The target is a 2',3'-cyclic-nucleotide 3'-phosphodiesterase from Vanrija, or possibly one domain of it. The site is made mostly of loops, including the chain's N-terminal stretch, along with a pair of strand histidine and threonine residues.

Target sequence: MGKALEGHCLWLVPTADEVTRLQSLIDTLASQEASAPTFHPHITLLHPLGKESTSPPQAITSTLEAAVAQFNKARGATGPIKLTLDKPVAGEKYFQSVLTPVDESGDKSVALRQLRTAVEDAFDERPAVFYPHLSLLYGDLSHERRLELVAEAEKQLEFPREVVVEDAVVVDINGTAPEWKIVARVKL

Starting binder, a 65-residue minibinder: FDEDYEYMLKLINYYEKDDEENYYIIYLLYLPNGEWKGYIEEDGEIEELSDEDTQEYLEEILHQI

The predicted pose of the binder on its target:
């Protein structure tokens, strides 16, 4: 029981040390659920609504580079951004069975929102909802089971936790989650 | 599809039936008038989704993966 998509999307990925720790957590939770897929830790920046779904990765990458340039101009800086992953929660969706929301309180998500605006403008796509998060588990599970896995996640890693993001990435999302792959990186 | 659309989202849902893997495909078309129209395809048959079902699939896909 899985879900497959087509096309490309844009992610933010934590730096190497944090991605390794988050990958280990994702793998641990998936090992406790027979139907749960593994996947790369990420925060989705933009799901292309289909306009660029069949574009070559080079074209998508060029547009993302323009968006990052505009983002850096708007914020008056270059380089990595910091995000805070809040404590894990049980969600209600297949792709958000157990997830960590990005903390948007105060000034903590200003850079993220500026980056999201820049990519929306560059790709000319305006999805109605932006809920930044990093999923830990995909699956159609009971609410009770999701809460048990939230507790397991909190035993393995301490939350809330800061992550550093150095790249925005282009992702080929053809197929199910284990088949998704990063095809380009653009430094912030 | 017969409709004039600007772009399309596609979701393939796999499920198990009689110990075999089966699937159906959801198509969500973004129309020039700004509305969405959904279709489901299974076993080569295509049917139009209700407005309610179209919105449910849109929310699933658009709530970021």
């Amino acid at each position: 029981m899985g879900k497959a998509l087509e096309g490309h999307c844009l992610w933010l990925v934590p730096t190497a040390d944090e991605v390794t720790r988050l990958q280990s957590l994702i793998d641990t939770l998936a090992s406790q659920e027979a139907s749960a897929p593994t996947f790369h830790p990420h925060i989705t920046l933009l799901h292309p609504l289909g306009k660029e779904s069949t574009s070559p990765p080079q074209a998508i990458t060029s547009t993302l580079e323009a968006a990052v340039a505009q983002f850096n101009k708007a914020r008056g800086a270059t380089g990595p951004i910091k995000l805070t992953l809040d404590k894990p929660v049980a969600g209600e969706k297949y792709f958000q069975s157990v997830l960590t929301p990005v903390d948007e309180s105060g000034d903590k998500s200003v850079a993220l929102r500026q980056l999201r605006t820049a990519v929306e403008d560059a790709f000319d796509e305006r999805p109605a909802v932006f809920y930044p998060h990093l999923s830990l588990l995909y699956g159609d599970l009971s609410h009770e089971r999701r809460l048990e896995l939230v507790a397991e996640a909190e035993k393995q890693l301490e939350f809330p936790r800061e992550v550093v993001v150095e790249d925005a990435v282009v992702v080929d999302i053809n197929g199910t989650a284990p088949e998704w792959k990063i095809v380009a990186r653009v430094k912030l | 599809f017969d409709e004039d659309y600007e772009y399309m989202l596609k979701l393939i849902n796999y499920y198990e039936k009689d110990d075999e893997e089966n699937y159906y495909i959801i198509y969500l078309l973004y129309l020039p008038n700004g509305e969405w129209k959904g279709y489901i395809e299974e076993d080569g048959e295509i049917e139009e989704l209700s407005d309610e079902d179209t919105q449910e699939y849109l929310e699933e896909i658009l709530h970021q993966i």

All structures and outcomes here are computed, and none comes from an experiment. Each mutant is compared with the baseline, the best design so far.

## Mutant 1: Q to N at position 64

The binder's Q64, in its terminal loop, only grazes target Q96 and H133. Computed binding is essentially unchanged. Asparagine rests against target K93 and makes a backbone hydrogen bond with Q96, but the baseline stays.

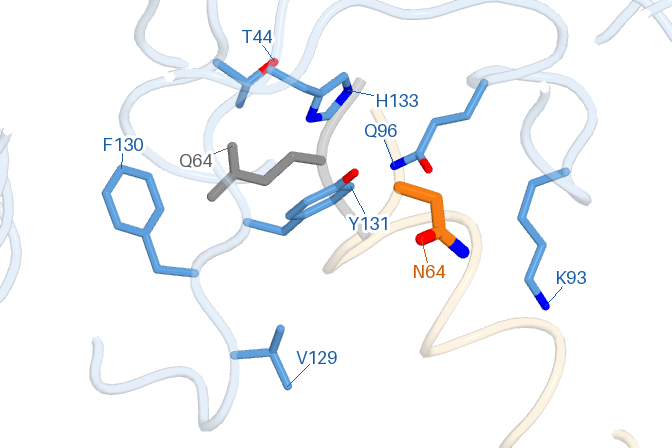
Q to N at position 64 near target K93, Q96 and H133, with the old side chain gray, the new one orange and target residues blue. In every panel, a dashed line is a polar contact in that particular model; the text goes by what most predictions agree on, which may be fewer bonds.

## Mutant 2: Y to H at position 7

On the binder's first strand, Y7 lies against target L49, G50 and K51. Predicted affinity holds about level, so the mutation is dropped. Histidine makes no lasting contact, while binder I61 picks up target P48, suggesting that the tyrosine's packing is dispensable.

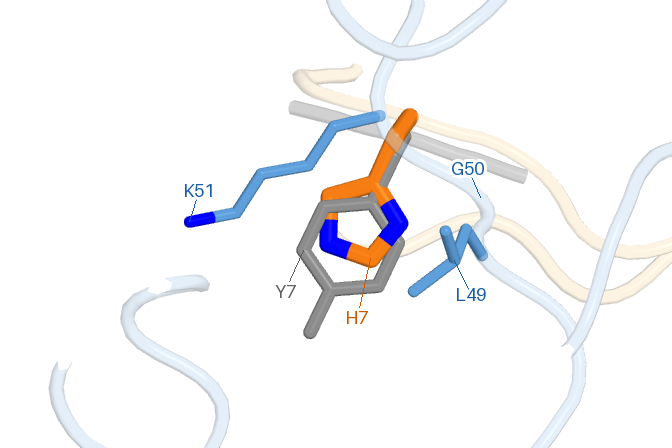
Y to H at position 7, beside target L49, G50 and K51.

## Mutant 3: L to A at position 9

Further along that strand, L9 just brushes target L49 and G50. The calculation strongly disfavors alanine, and finds no reliable bound arrangement. Leucine's light contacts don't explain this, though its bulk may support the binder's own structure.

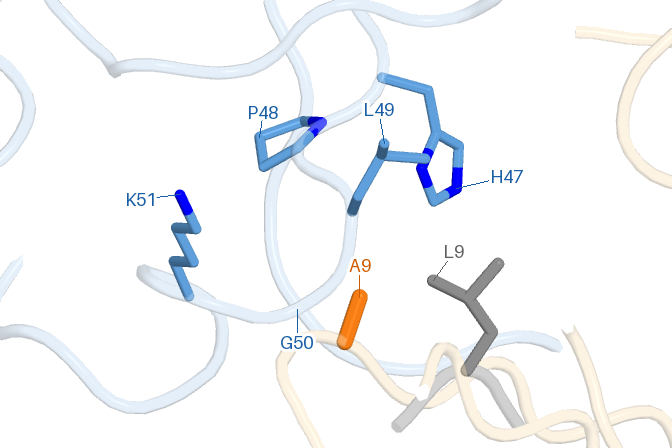
L to A at position 9, overlaid on the baseline pose near target P48, L49 and G50.

## Mutant 4: Y to P at position 14

Binder Y14 sits against target G2, and their backbones share a hydrogen bond. Computed binding goes down sharply, and the mutant cannot be placed with confidence. Proline has no backbone NH and fits strands poorly, so it probably disrupts this pairing.

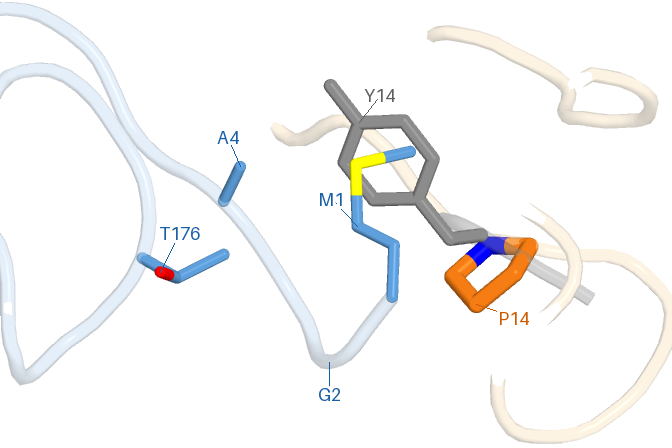
Y to P at position 14, near target M1, G2 and A4.

## Mutant 5: Y to F at position 7

This mutation removes the hydroxyl from binder Y7, which touches target L49, G50 and K51. Predicted affinity hardly moves, and tyrosine stays. Phenylalanine still reaches G50 and K51, so the hydroxyl seems to add little.

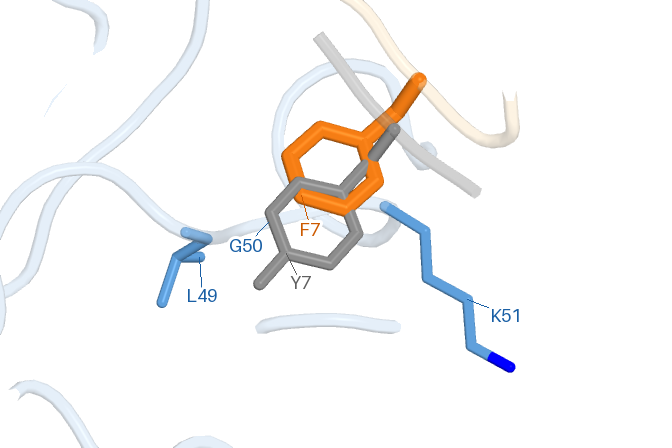
Y to F at position 7, with target L49, G50 and K51.

## Mutant 6: L to I at position 9

Binder L9, in light contact with target L49 and G50, becomes its isomer. The swap is expected to hurt. Isoleucine only skims target P48, and binder Y7 loses L49. New contacts from binder K17 to target A34 and binder I61 to P48 don't compensate. Side-chain shape apparently matters here, beyond hydrophobicity.

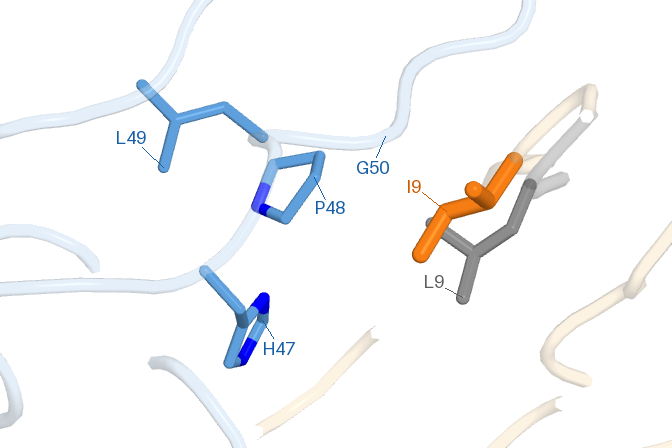
L to I at position 9, beside target P48, L49 and G50.

## Mutant 7: I to F at position 12

Binder I12 forms a backbone-to-backbone hydrogen bond with target A4. The calculation shows no clear preference, and isoleucine stays. Phenylalanine keeps the bond and adds packing against target A4 and E6, which suggests that the backbone does the main work.

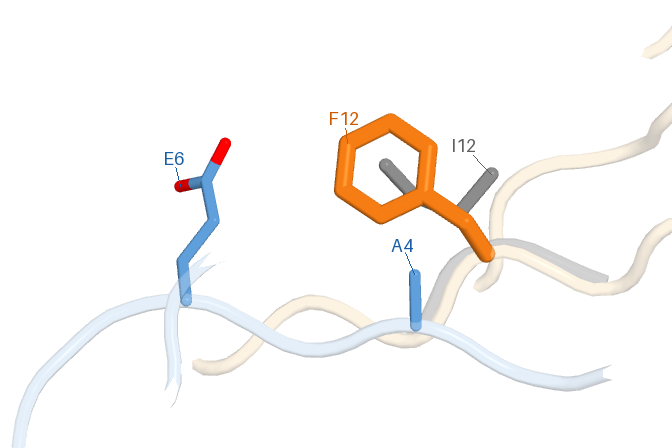
I to F at position 12, next to target A4 and E6.

## Mutant 8: L to D at position 9

A negative charge replaces binder L9 at the fringe of target L49 and G50. Predicted affinity decreases steeply, and no dependable pose emerges. Short, charged aspartate is probably a poor substitute for leucine's nonpolar bulk, and it rarely favors strands.

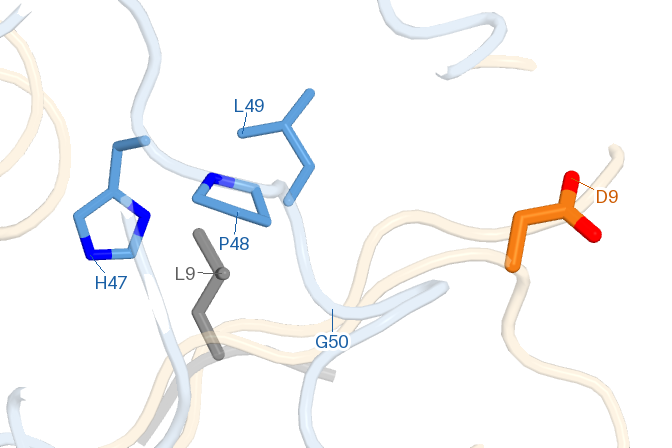
L to D at position 9, overlaid on the baseline pose near target H47, P48 and L49.

## Mutant 9: I to W at position 65

The binder's last residue, I65, nestles against target L5, F95 and W180, with a backbone hydrogen bond to H42. Computed binding goes down. Tryptophan also reaches target C9, W11, H47 and I173, and the hydrogen bond moves to T44, but binder L11 loses target L5. The large ring may crowd the pocket.

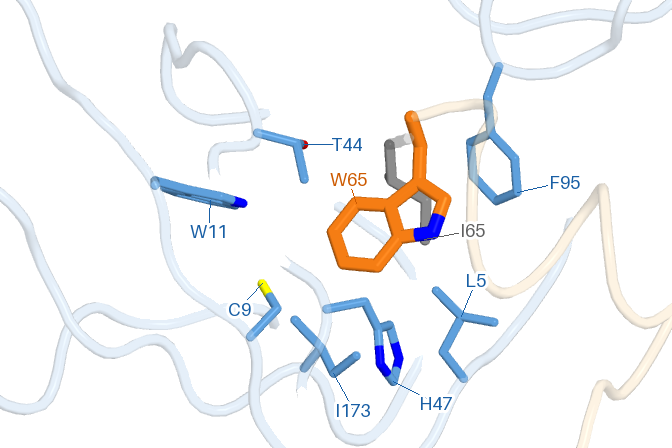
I to W at position 65, among target L5, C9, W11, H47, F95 and I173.

## Mutant 10: L to Q at position 62

In the binder's helix, L62 leans on target L49. Glutamine is favored by the calculation, and this mutant becomes the baseline. It lies against target H47, while binder I61 gains target P48 and binder Y7 loses L49. Those two shifts also occur in mutants with no benefit, so the likelier reason is that a polar amide suits the histidine.

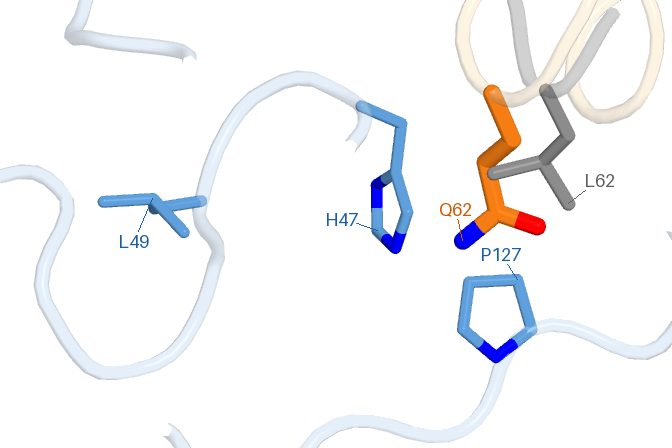
L to Q at position 62, near target H47, L49 and P127.

## Mutant 11: I to P at position 65

In the new baseline, binder I65 touches target L5, F95 and W180, with backbone hydrogen bonds to H42 and T44. Predicted affinity stays about the same, and isoleucine is retained. Proline keeps all but F95, perhaps enough to anchor the tail. Binder E60 also loses F95, and binder Q64 loses its backbone bonds to target Q96 and H133.

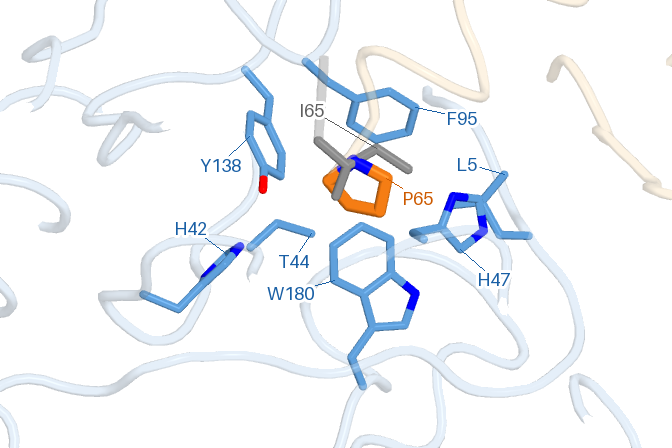
I to P at position 65, among target L5, H42, T44, F95 and W180.

## Mutant 12: Y to P at position 14

This mutation returns with Q62 in place, where binder Y14 still pairs with the backbone of target G2. It is expected to hurt badly. Proline touches G2 without the hydrogen bond, the binder shifts, and its E60 leaves target K3 and F95. Broken backbone pairing is again the likely cause.

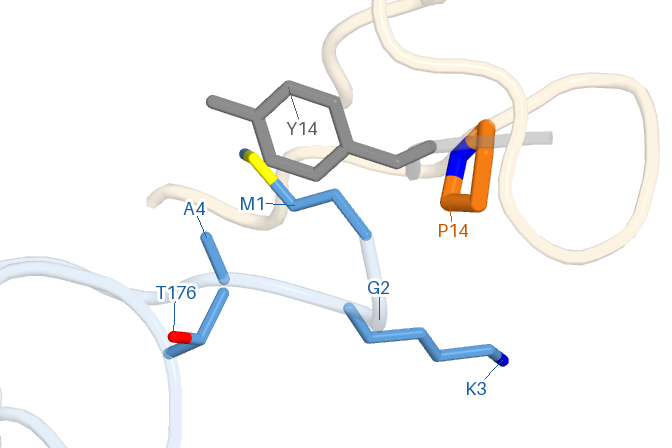
Y to P at position 14, alongside target M1, G2 and K3.

## Mutant 13: I to V at position 61

From the binder's helix, I61 contacts target L5 and P48. Computed binding barely changes, so the baseline stands. The shorter valine keeps only L5, suggesting that the reach to P48 is optional.

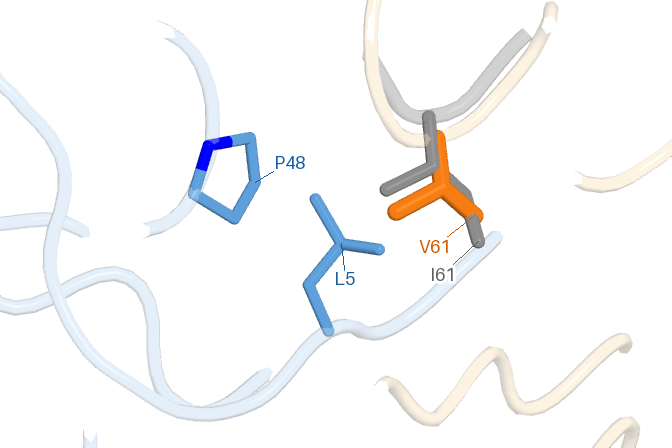
I to V at position 61, with target L5 and P48.

## Mutant 14: Q to F at position 62

Binder Q62 rests on target H47. With phenylalanine, predicted affinity decreases. The ring still meets H47, but binder I61 loses target L5. Since glutamine outperforms both hydrophobic residues, its polarity or flexibility is probably what fits.

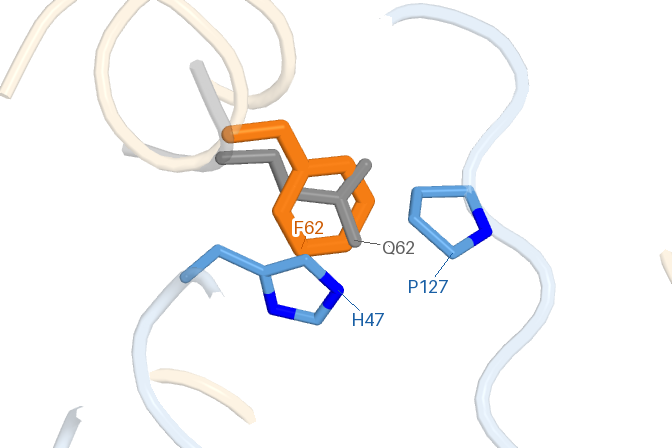
Q to F at position 62, near target H47 and P127.

## Mutant 15: L to I at position 11

On the binder's first strand, L11 packs against target K3 and L5. The calculation disfavors the swap. Isoleucine keeps only L5, perhaps because branching near the backbone fits this spot less well.

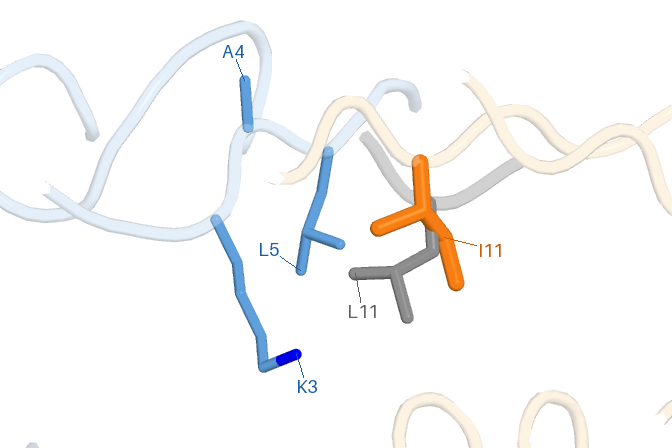
L to I at position 11, beside target K3, A4 and L5.

## Mutant 16: L to W at position 11

A much larger residue replaces binder L11 against target K3 and L5. Computed binding goes down a long way. Tryptophan keeps both contacts, but binder E60 loses its packing on target K3 and F95, and binder I61 loses P48. The ring may be nudging the helix out of place.

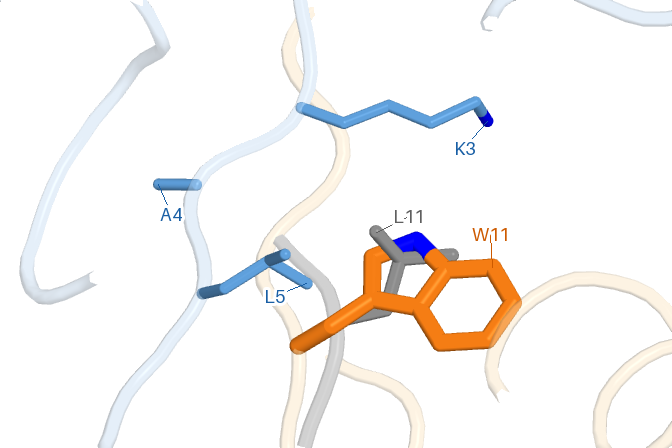
L to W at position 11, beside target K3, A4 and L5.

## Mutant 17: L to Y at position 9

Binder L9 now makes only glancing contact with target P48, L49 and G50. Predicted affinity increases, making this mutant the baseline. Tyrosine packs against P48 and hydrogen-bonds to both its backbone and target H47. It likely preserves the bulk this position needs while adding a hydroxyl that reaches polar partners.

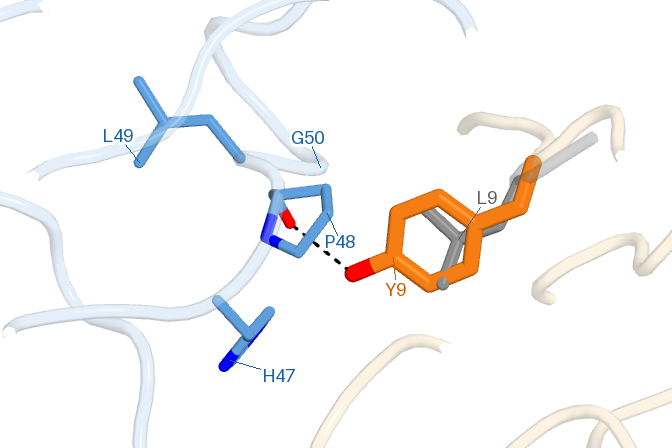
L to Y at position 9, with target H47, P48, L49 and G50.

## Mutant 18: I to P at position 65

With Y9 in place, binder I65 contacts target F95 and W180 and makes a backbone hydrogen bond to T44. Proline is heavily disfavored by the calculation. It keeps those contacts, yet binder Y9 trades its bonds to target H47 and P48 for one to G50, and binder K10 loses its salt bridge to target E6. The rigid tail may be incompatible with tyrosine's best placement, which would explain why it was tolerated earlier.

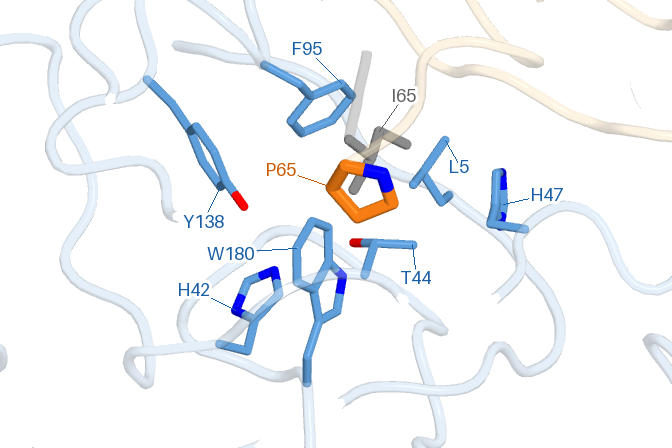
I to P at position 65, among target T44, H47, F95 and W180.

## What this target wants

The best design is mutant 17, which carries L to Q at position 62 and L to Y at position 9. Its predicted binding is far better than the starting binder's, and its interface is modelled with confidence.

Final sequence: FDEDYEYMYKLINYYEKDDEENYYIIYLLYLPNGEWKGYIEEDGEIEELSDEDTQEYLEEIQHQI

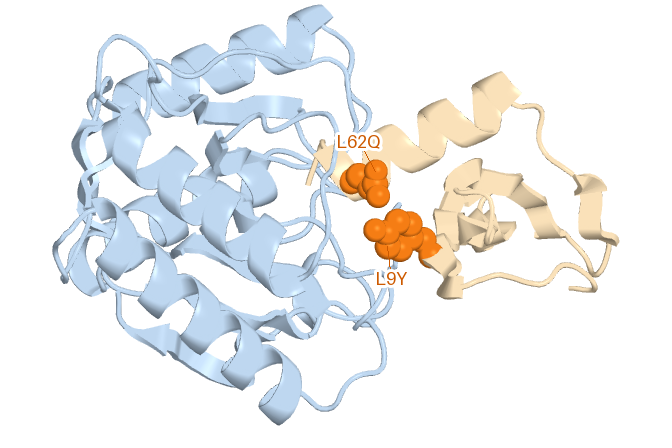
The final complex, with the target pale blue, the binder pale orange and the mutated side chains as orange spheres.

The predictions favor a binder that grips with both its first strand and its C-terminal end. On the strand, positions 12 and 14 pair with the backbones of target A4 and G2, so avoid proline at 14. Position 9 does best with tyrosine reaching target H47 and P48, and poorly with alanine, aspartate or isoleucine. Position 11 prefers leucine against target L5 over isoleucine or tryptophan. Binder K10 and E60 supply salt bridges to target E6 and K3, though neither was mutated.

At the C-terminal end, the calculation favors glutamine at 62 beside target H47 over leucine or phenylalanine. At 65 it favors a medium-sized hydrophobic residue, isoleucine, against target F95 and W180. Avoid tryptophan there, and proline once Y9 is present. Positions 7, 12, 61 and 64 tolerate the substitutions tried, and extra contacts alone do not guarantee better predicted binding.